Mutations in a minibinder against a 4Fe-4S ferredoxin-type domain-containing protein

The binder covered a surface of the 4Fe-4S ferredoxin-type domain-containing protein that ran from a tryptophan-bearing loop, across a histidine and a cysteine, to a helical stretch rich in methionine. All structures and outcomes were computed rather than measured, so the effects on binding are computational predictions, untested by experiment.

Target sequence: MNKFKVVKSWVTKAGLNACVLLVNDGSHHCGYVEVPEAIGHLDFYGWDEGTVDISVHGGVTYQGYPEWANDKQVIGFDCAHCDDMQKCPEHLKGTSMENMFMYTTGTWRDEEYCVNECESMAEQLINLVPKVSQ

Starting binder sequence: RRMTYDEKMEEIKRIAREDDDLNARMLYNYMREFKRAFGEVDEQNGGLLIRAAEEIIAEAEAAQ

Predicted complex (target, then binder):
């Protein structure tokens, strides 16, 4: 597991827990939102067809139970796409992966950007939850 | 073994998802997005990407 830092951890406007991480030794940000249990059986991966669509930066690229989430399921997005600026982490220098960072000339996605994306994801998730009577 | 670009993409996707590998995830994003932009990805438009994919796949096979 590569080093990461929790940049922000908060409760979104929609009432779901979210966090923004700076991952891969400072390379880029990712954002994560807890999935309500009522819809935890749904598949949100943006890589696959036929999954439940969550509109977010680059699509959903994580769904699981990471150690830092204490048994909570989360979905997440990353800022490691072609139009994103990324810093090459030290452990990749001298490897062929370092050369790939020559393609990373886009926009740095900062904390505020990722917070806004998490707010949007949380709202979309809540809208999928069946309404509770009373 | 000679894998097609699409076959490499599928293997990188598996590594990224199953091993929770952040470098493979970045690479899969790029491979997918380059294919979308160029249709066919080759040494001229994505050679660095292809070489990185080959190395990650080889490392995963060696770790079995």

The 64-residue binder had three helices. Helix 1 lay against target W47 and D48, helix 2 crossed target D78, H81 and C82 and reached M100, and helix 3 met the target between S96 and Y103. Each design was made from, and compared with, the best sequence so far, called the template. All mutated positions belong to the binder.

The first design combined D to N at position 20 with L to I at position 48, and the pair was expected to help. In the loop after helix 1, binder D20 had only grazed target M1 and Y62, whereas the neutral N20 rested against Y62. In helix 3, L48 had touched target N99 and Y103, and I48 added M100 and M102. Binder Y30 lost its hydrogen bond to target Q86. Closer packing at either site could have accounted for the gain. This design became the template.

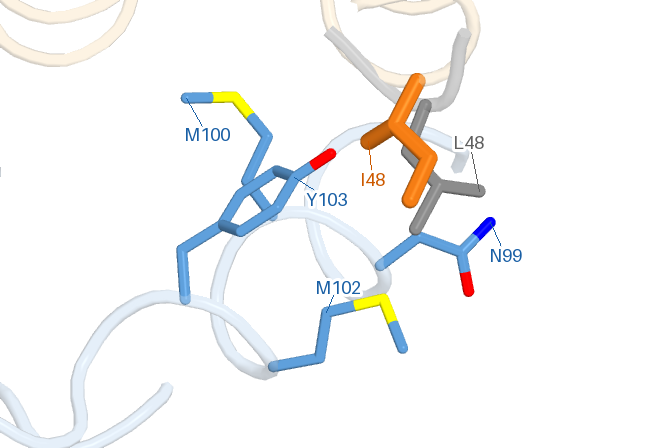
L to I at position 48, with the old side chain in gray, the new one in orange and target N99, M100, M102 and Y103 in blue. In every panel, a dashed line is a polar contact in that particular model; the text follows the consensus of the predictions, so the two can differ.

E to R at position 55 was expected to hurt severely. Binder E55, in helix 3, had hydrogen-bonded to both the side chain and the backbone of target S96, and the mutant could not be placed reliably on the target. Arginine is longer, carries the opposite charge and donates hydrogen bonds where glutamate accepts them, so it probably suited this site poorly.

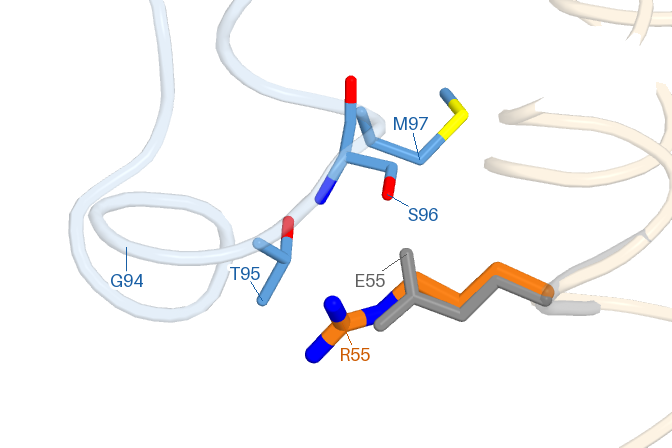
E to R at position 55, overlaid on the template's pose, with target G94, T95, S96 and M97.

Together, D to A at position 19 and R to K at position 51 were expected to do great harm. Binder D19, at the end of helix 1, had no consistent target contact, and R51 in helix 3 only brushed target S96. Such sparse contacts did not explain why the modeled binding mode became uncertain.

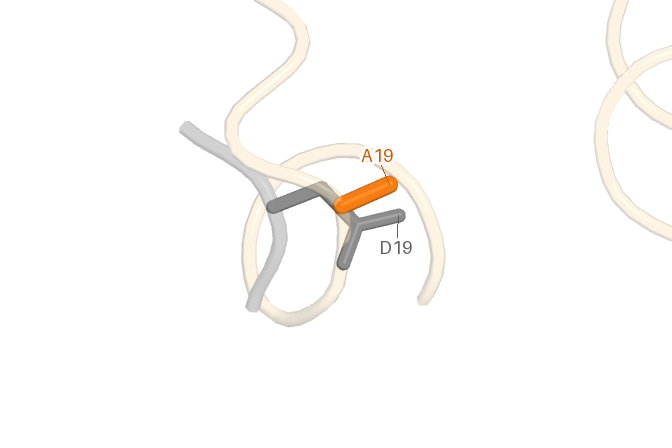
D to A at position 19, overlaid on the template's pose, with no target residue near enough to show.

D to E at position 21 was also expected to hurt badly. Binder D21 made no lasting contact with the target, yet lengthening it by one methylene left no dependable model of the complex. It sat in the loop just before helix 2, where an aspartate can cap a helix, so its role may have been to shape the binder.

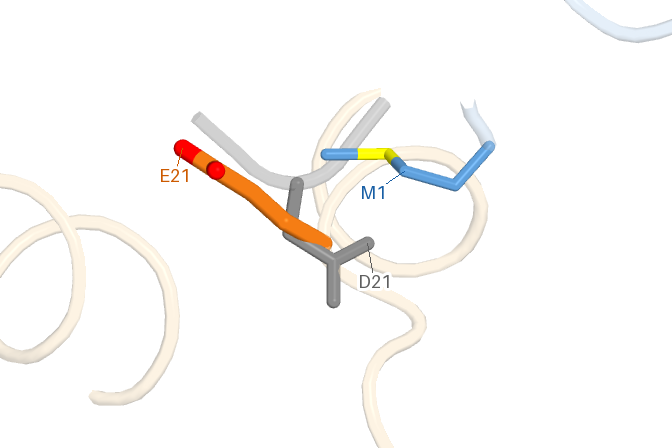
D to E at position 21, overlaid on the template's pose, with target M1.

With Y to F at position 30, binding was expected to stay about the same. Both rings, projecting from helix 2, lay against target H81, C82, M100 and Y103. The template had already lost the bond to target Q86, so the hydroxyl apparently had little left to contribute. The template kept its tyrosine.

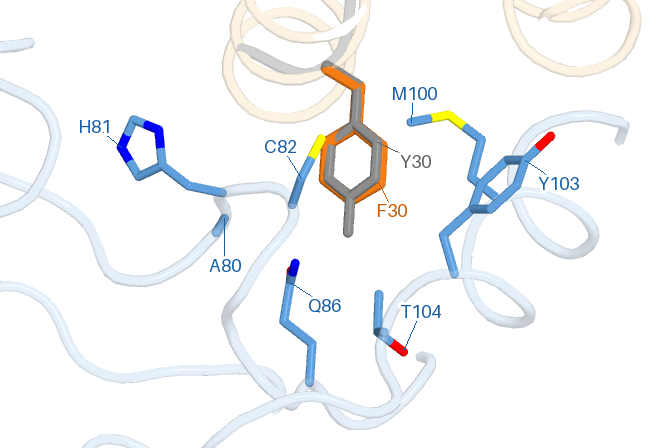
Y to F at position 30, with target H81, C82, Q86, M100 and Y103 among the surrounding residues.

L to E at position 22 was expected to make little difference. Near the start of helix 2, binder L22 had touched target M1, V23 and N24. E22 gave up M1, kept the other contacts and hydrogen-bonded to the backbone of N24, while binder R25 gained contact with target T61. The new interactions may have offset the lost nonpolar packing. The mutation was not retained.

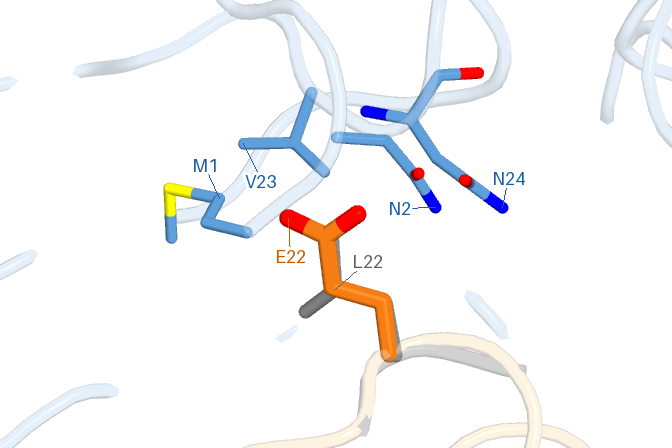
L to E at position 22, with target M1, N2, V23 and N24.

A to P at position 16 combined with F to Y at position 34 was expected to hurt heavily. Binder A16 had rested on target W47, and F34 on target C82 and Y103, but the double mutant had no well-defined position on the target. Proline could have disrupted helix 1, or the added hydroxyl could have fitted poorly in a largely nonpolar contact.

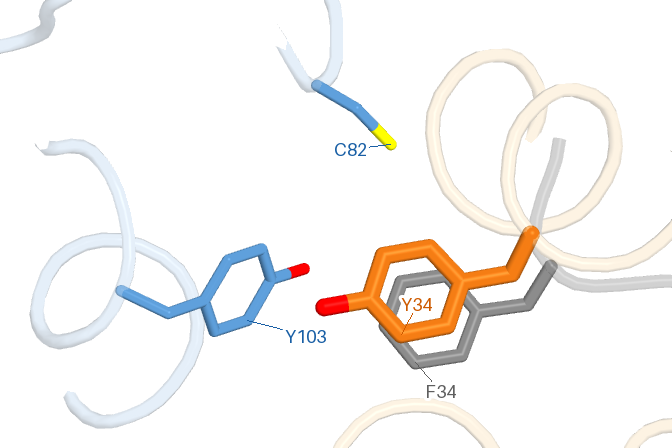
F to Y at position 34, with target C82 and Y103.

The next design paired K to N at position 13 with I to F at position 48 and was expected to hurt. Binder K13 had lain against target W47 and formed a salt bridge with target D48, whereas N13 hydrogen-bonded to target Y45 instead. Binder R17 also lost its salt bridge to D48, and A16 and R25 lost contact with W47. In helix 3, F48 kept target N99, M100 and Y103 but no longer reached M102. Binder R25 gained target T61, and Y30 recovered its bond to target Q86. A looser hold on the acidic tryptophan loop was a plausible cause, although the bulkier F48 may have contributed.

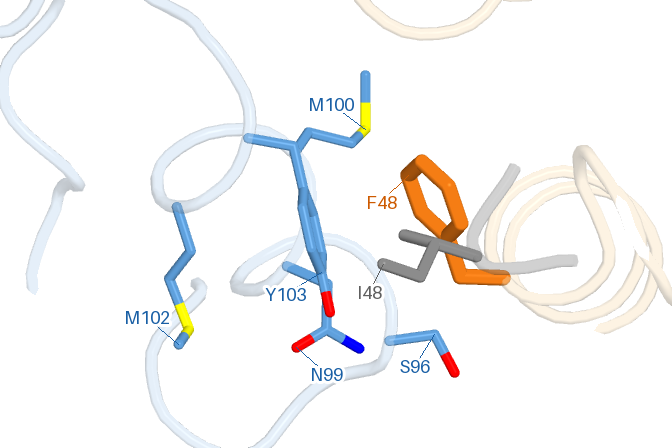
I to F at position 48, with target S96, N99, M100, M102 and Y103.

L to R at position 49, made along with I to L at position 56, was expected to hurt greatly. These helix 3 residues had touched target M100 and M97, respectively, and the new design yielded no trustworthy arrangement of the two proteins. Placing a charge against methionine seemed the likelier problem, but an effect of the reshaped side chain at position 56 could not be excluded.

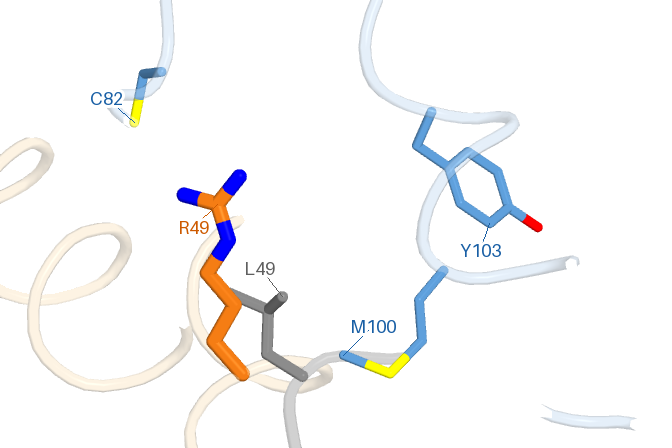
L to R at position 49, with target C82, M100 and Y103.

F to W at position 34 and I to M at position 48 were jointly expected to hurt. Binder W34 met target C82 and Y103 just as the phenylalanine had, while M48 kept target N99 and Y103 but lost M100 and M102. Binder E55 lost its packing against target S96, although L22 gained target N2 and Y30 again bonded to target Q86. The flexible methionine may have seated helix 3 less well, or the larger ring may have crowded its neighbors.

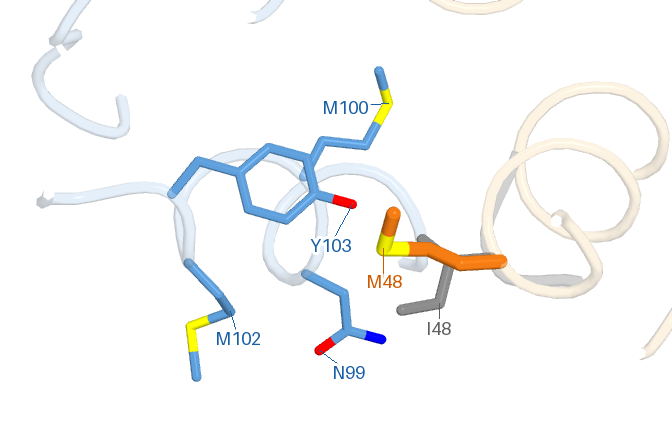
I to M at position 48, with target N99, M100, M102 and Y103.

On its own, A to N at position 52 was expected to hurt sharply. Binder A52, in helix 3, had lain just within reach of target S96, M97 and M100, and with asparagine the placement of the binder became unreliable. The space beside the methionines probably could not accommodate a larger, polar group.

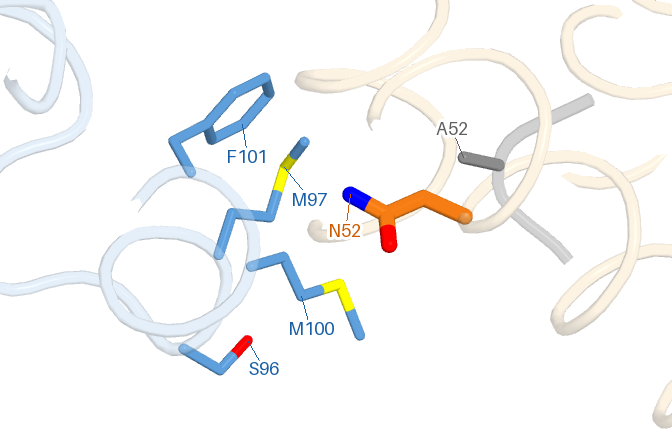
A to N at position 52, with target S96, M97, M100 and F101.

D to E at position 21 was then combined with N to K at position 45, and the expected harm was again large. Neither loop residue had touched the target consistently, and no convincing complex emerged. Because E21 alone had been enough for this outcome, nothing could be concluded about K45.

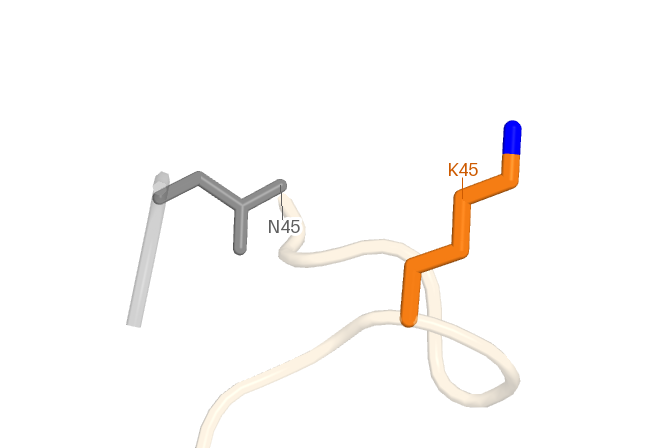
N to K at position 45, overlaid on the template's pose, with no target residue near enough to show.

For E to K at position 33, the prediction was a steep loss of binding. Binder E33, in helix 2, had lain against target H81 and C82, hydrogen-bonding to the histidine and to the cysteine backbone. Lysine cannot accept hydrogen bonds as a carboxylate does, which may explain why the mutant had no settled binding mode.

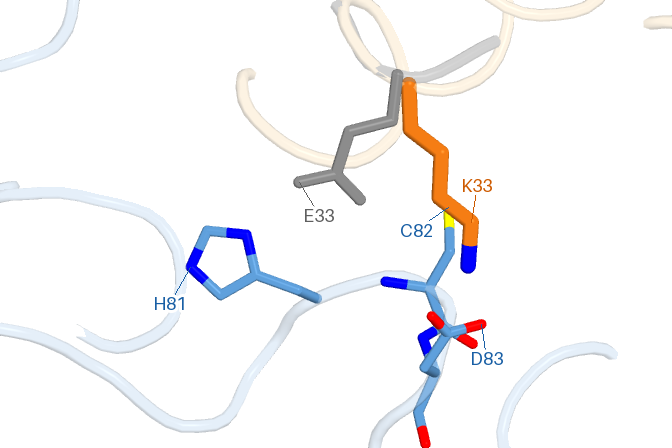
E to K at position 33, overlaid on the template's pose, with target H81, C82 and D83.

E to R at position 33 was likewise expected to hurt severely. The bonds to target H81 and C82 were again at stake, and again the complex could not be modeled with confidence. The two results suggested that this site preferred an acidic acceptor to a positively charged donor.

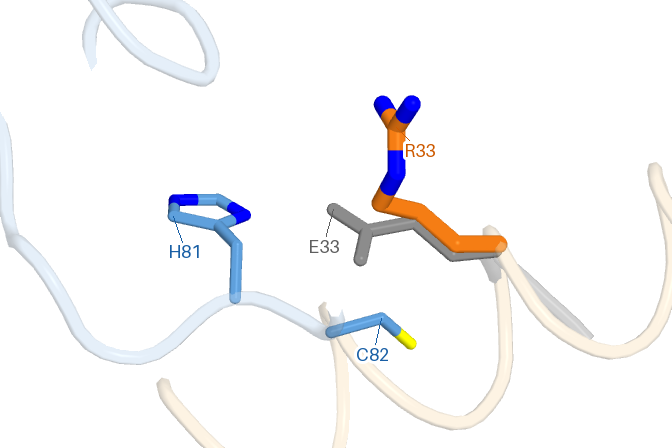
E to R at position 33, overlaid on the template's pose, with target H81 and C82.

D to L at position 21 was expected to be very damaging. As with glutamate, the binder's placement became doubtful, a result that target contacts did not explain. Since keeping the charge and removing it both fared badly, the short polar shape of aspartate may have been what the loop needed.

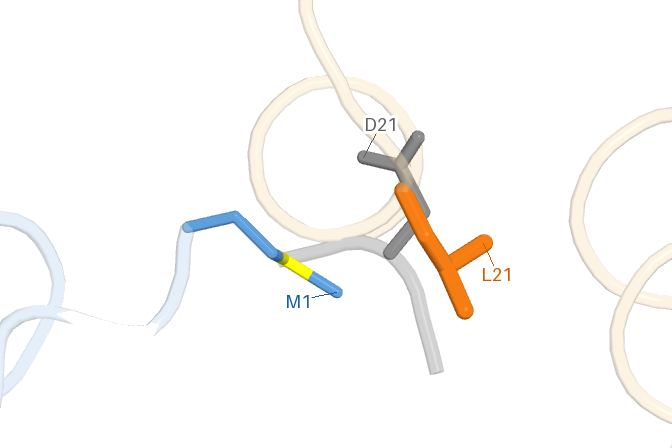
D to L at position 21, overlaid on the template's pose, with target M1.

I to F at position 56 was expected to help. Binder I56 had rested on target M97, whereas F56 only skimmed S96 and M97, so the benefit seemed indirect. Elsewhere, binder L27 gained contact with target M97, A52 settled against target M100, and the backbone of L49 hydrogen-bonded to target Y103. Binder I48 lost M100, and E55 lost its hydrogen bond to S96. The ring may have shifted helix 3 into a better overall fit. This design became the template.

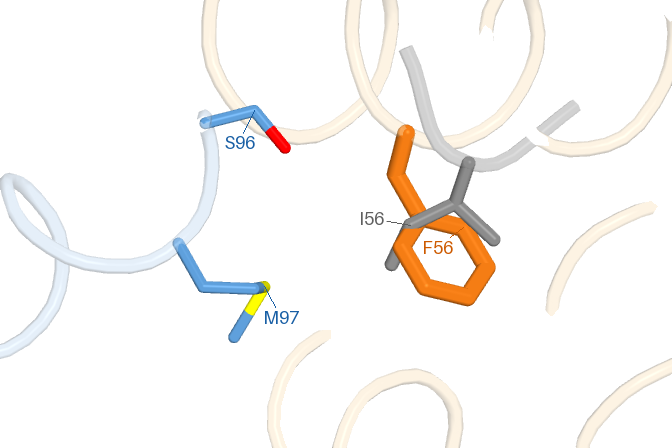
I to F at position 56, with target S96 and M97.

Combining A to D at position 52 with E to Y at position 59 was expected to hurt greatly. In the template, binder A52 touched target M100 and E59 hydrogen-bonded to target S96, but the mutant gave no credible complex. A charge against methionine would be unfavorable, consistent with the earlier asparagine result, although replacing E59 could also have mattered. The template was kept.

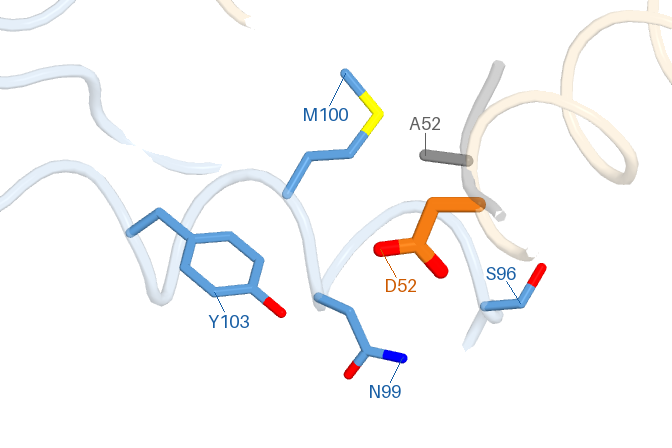
A to D at position 52, with target S96, N99, M100 and Y103.

The best design overall carried D to N at position 20, L to I at position 48 and I to F at position 56. It was expected to bind far better than the starting design, and its interface was modeled with confidence.

Final binder sequence: RRMTYDEKMEEIKRIAREDNDLNARMLYNYMREFKRAFGEVDEQNGGILIRAAEEFIAEAEAAQ

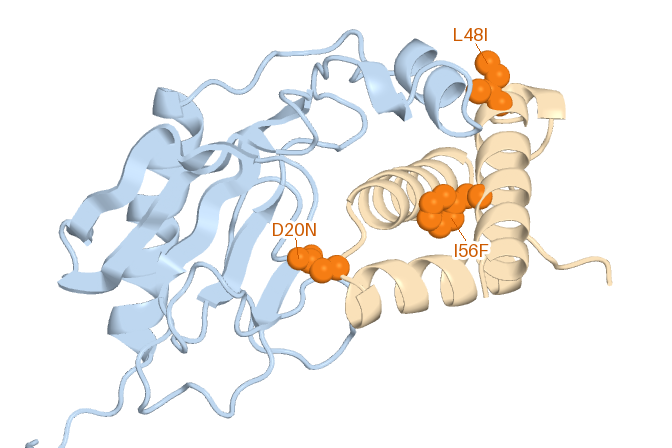
The final complex, with the target in pale blue, the binder in pale orange and side chains that differ from the start as orange spheres.

The predictions favored a binder that matched each part of this surface. At target W47 and D48, long basic side chains at binder positions 13 and 17 supplied packing and salt bridges. In the polar center, the predictions favored an acidic residue at position 33 for target H81 and C82, alongside binder R25 and N29 for target D78, although these last two were never varied. The target's methionines and Y103 were best met by nonpolar groups: binder M26 and L27, an aromatic ring at position 30, F34, I48, L49 and a small alanine at 52, with F56 at the edge. Glutamates at positions 55 and 59 suited target S96, and binder N20 lay against target Y62. Position 22 tolerated either leucine or glutamate. The predictions argued against basic residues at position 33, arginine at 55, larger polar groups at 52, and replacing binder D21, even though it had no consistent contact with the target.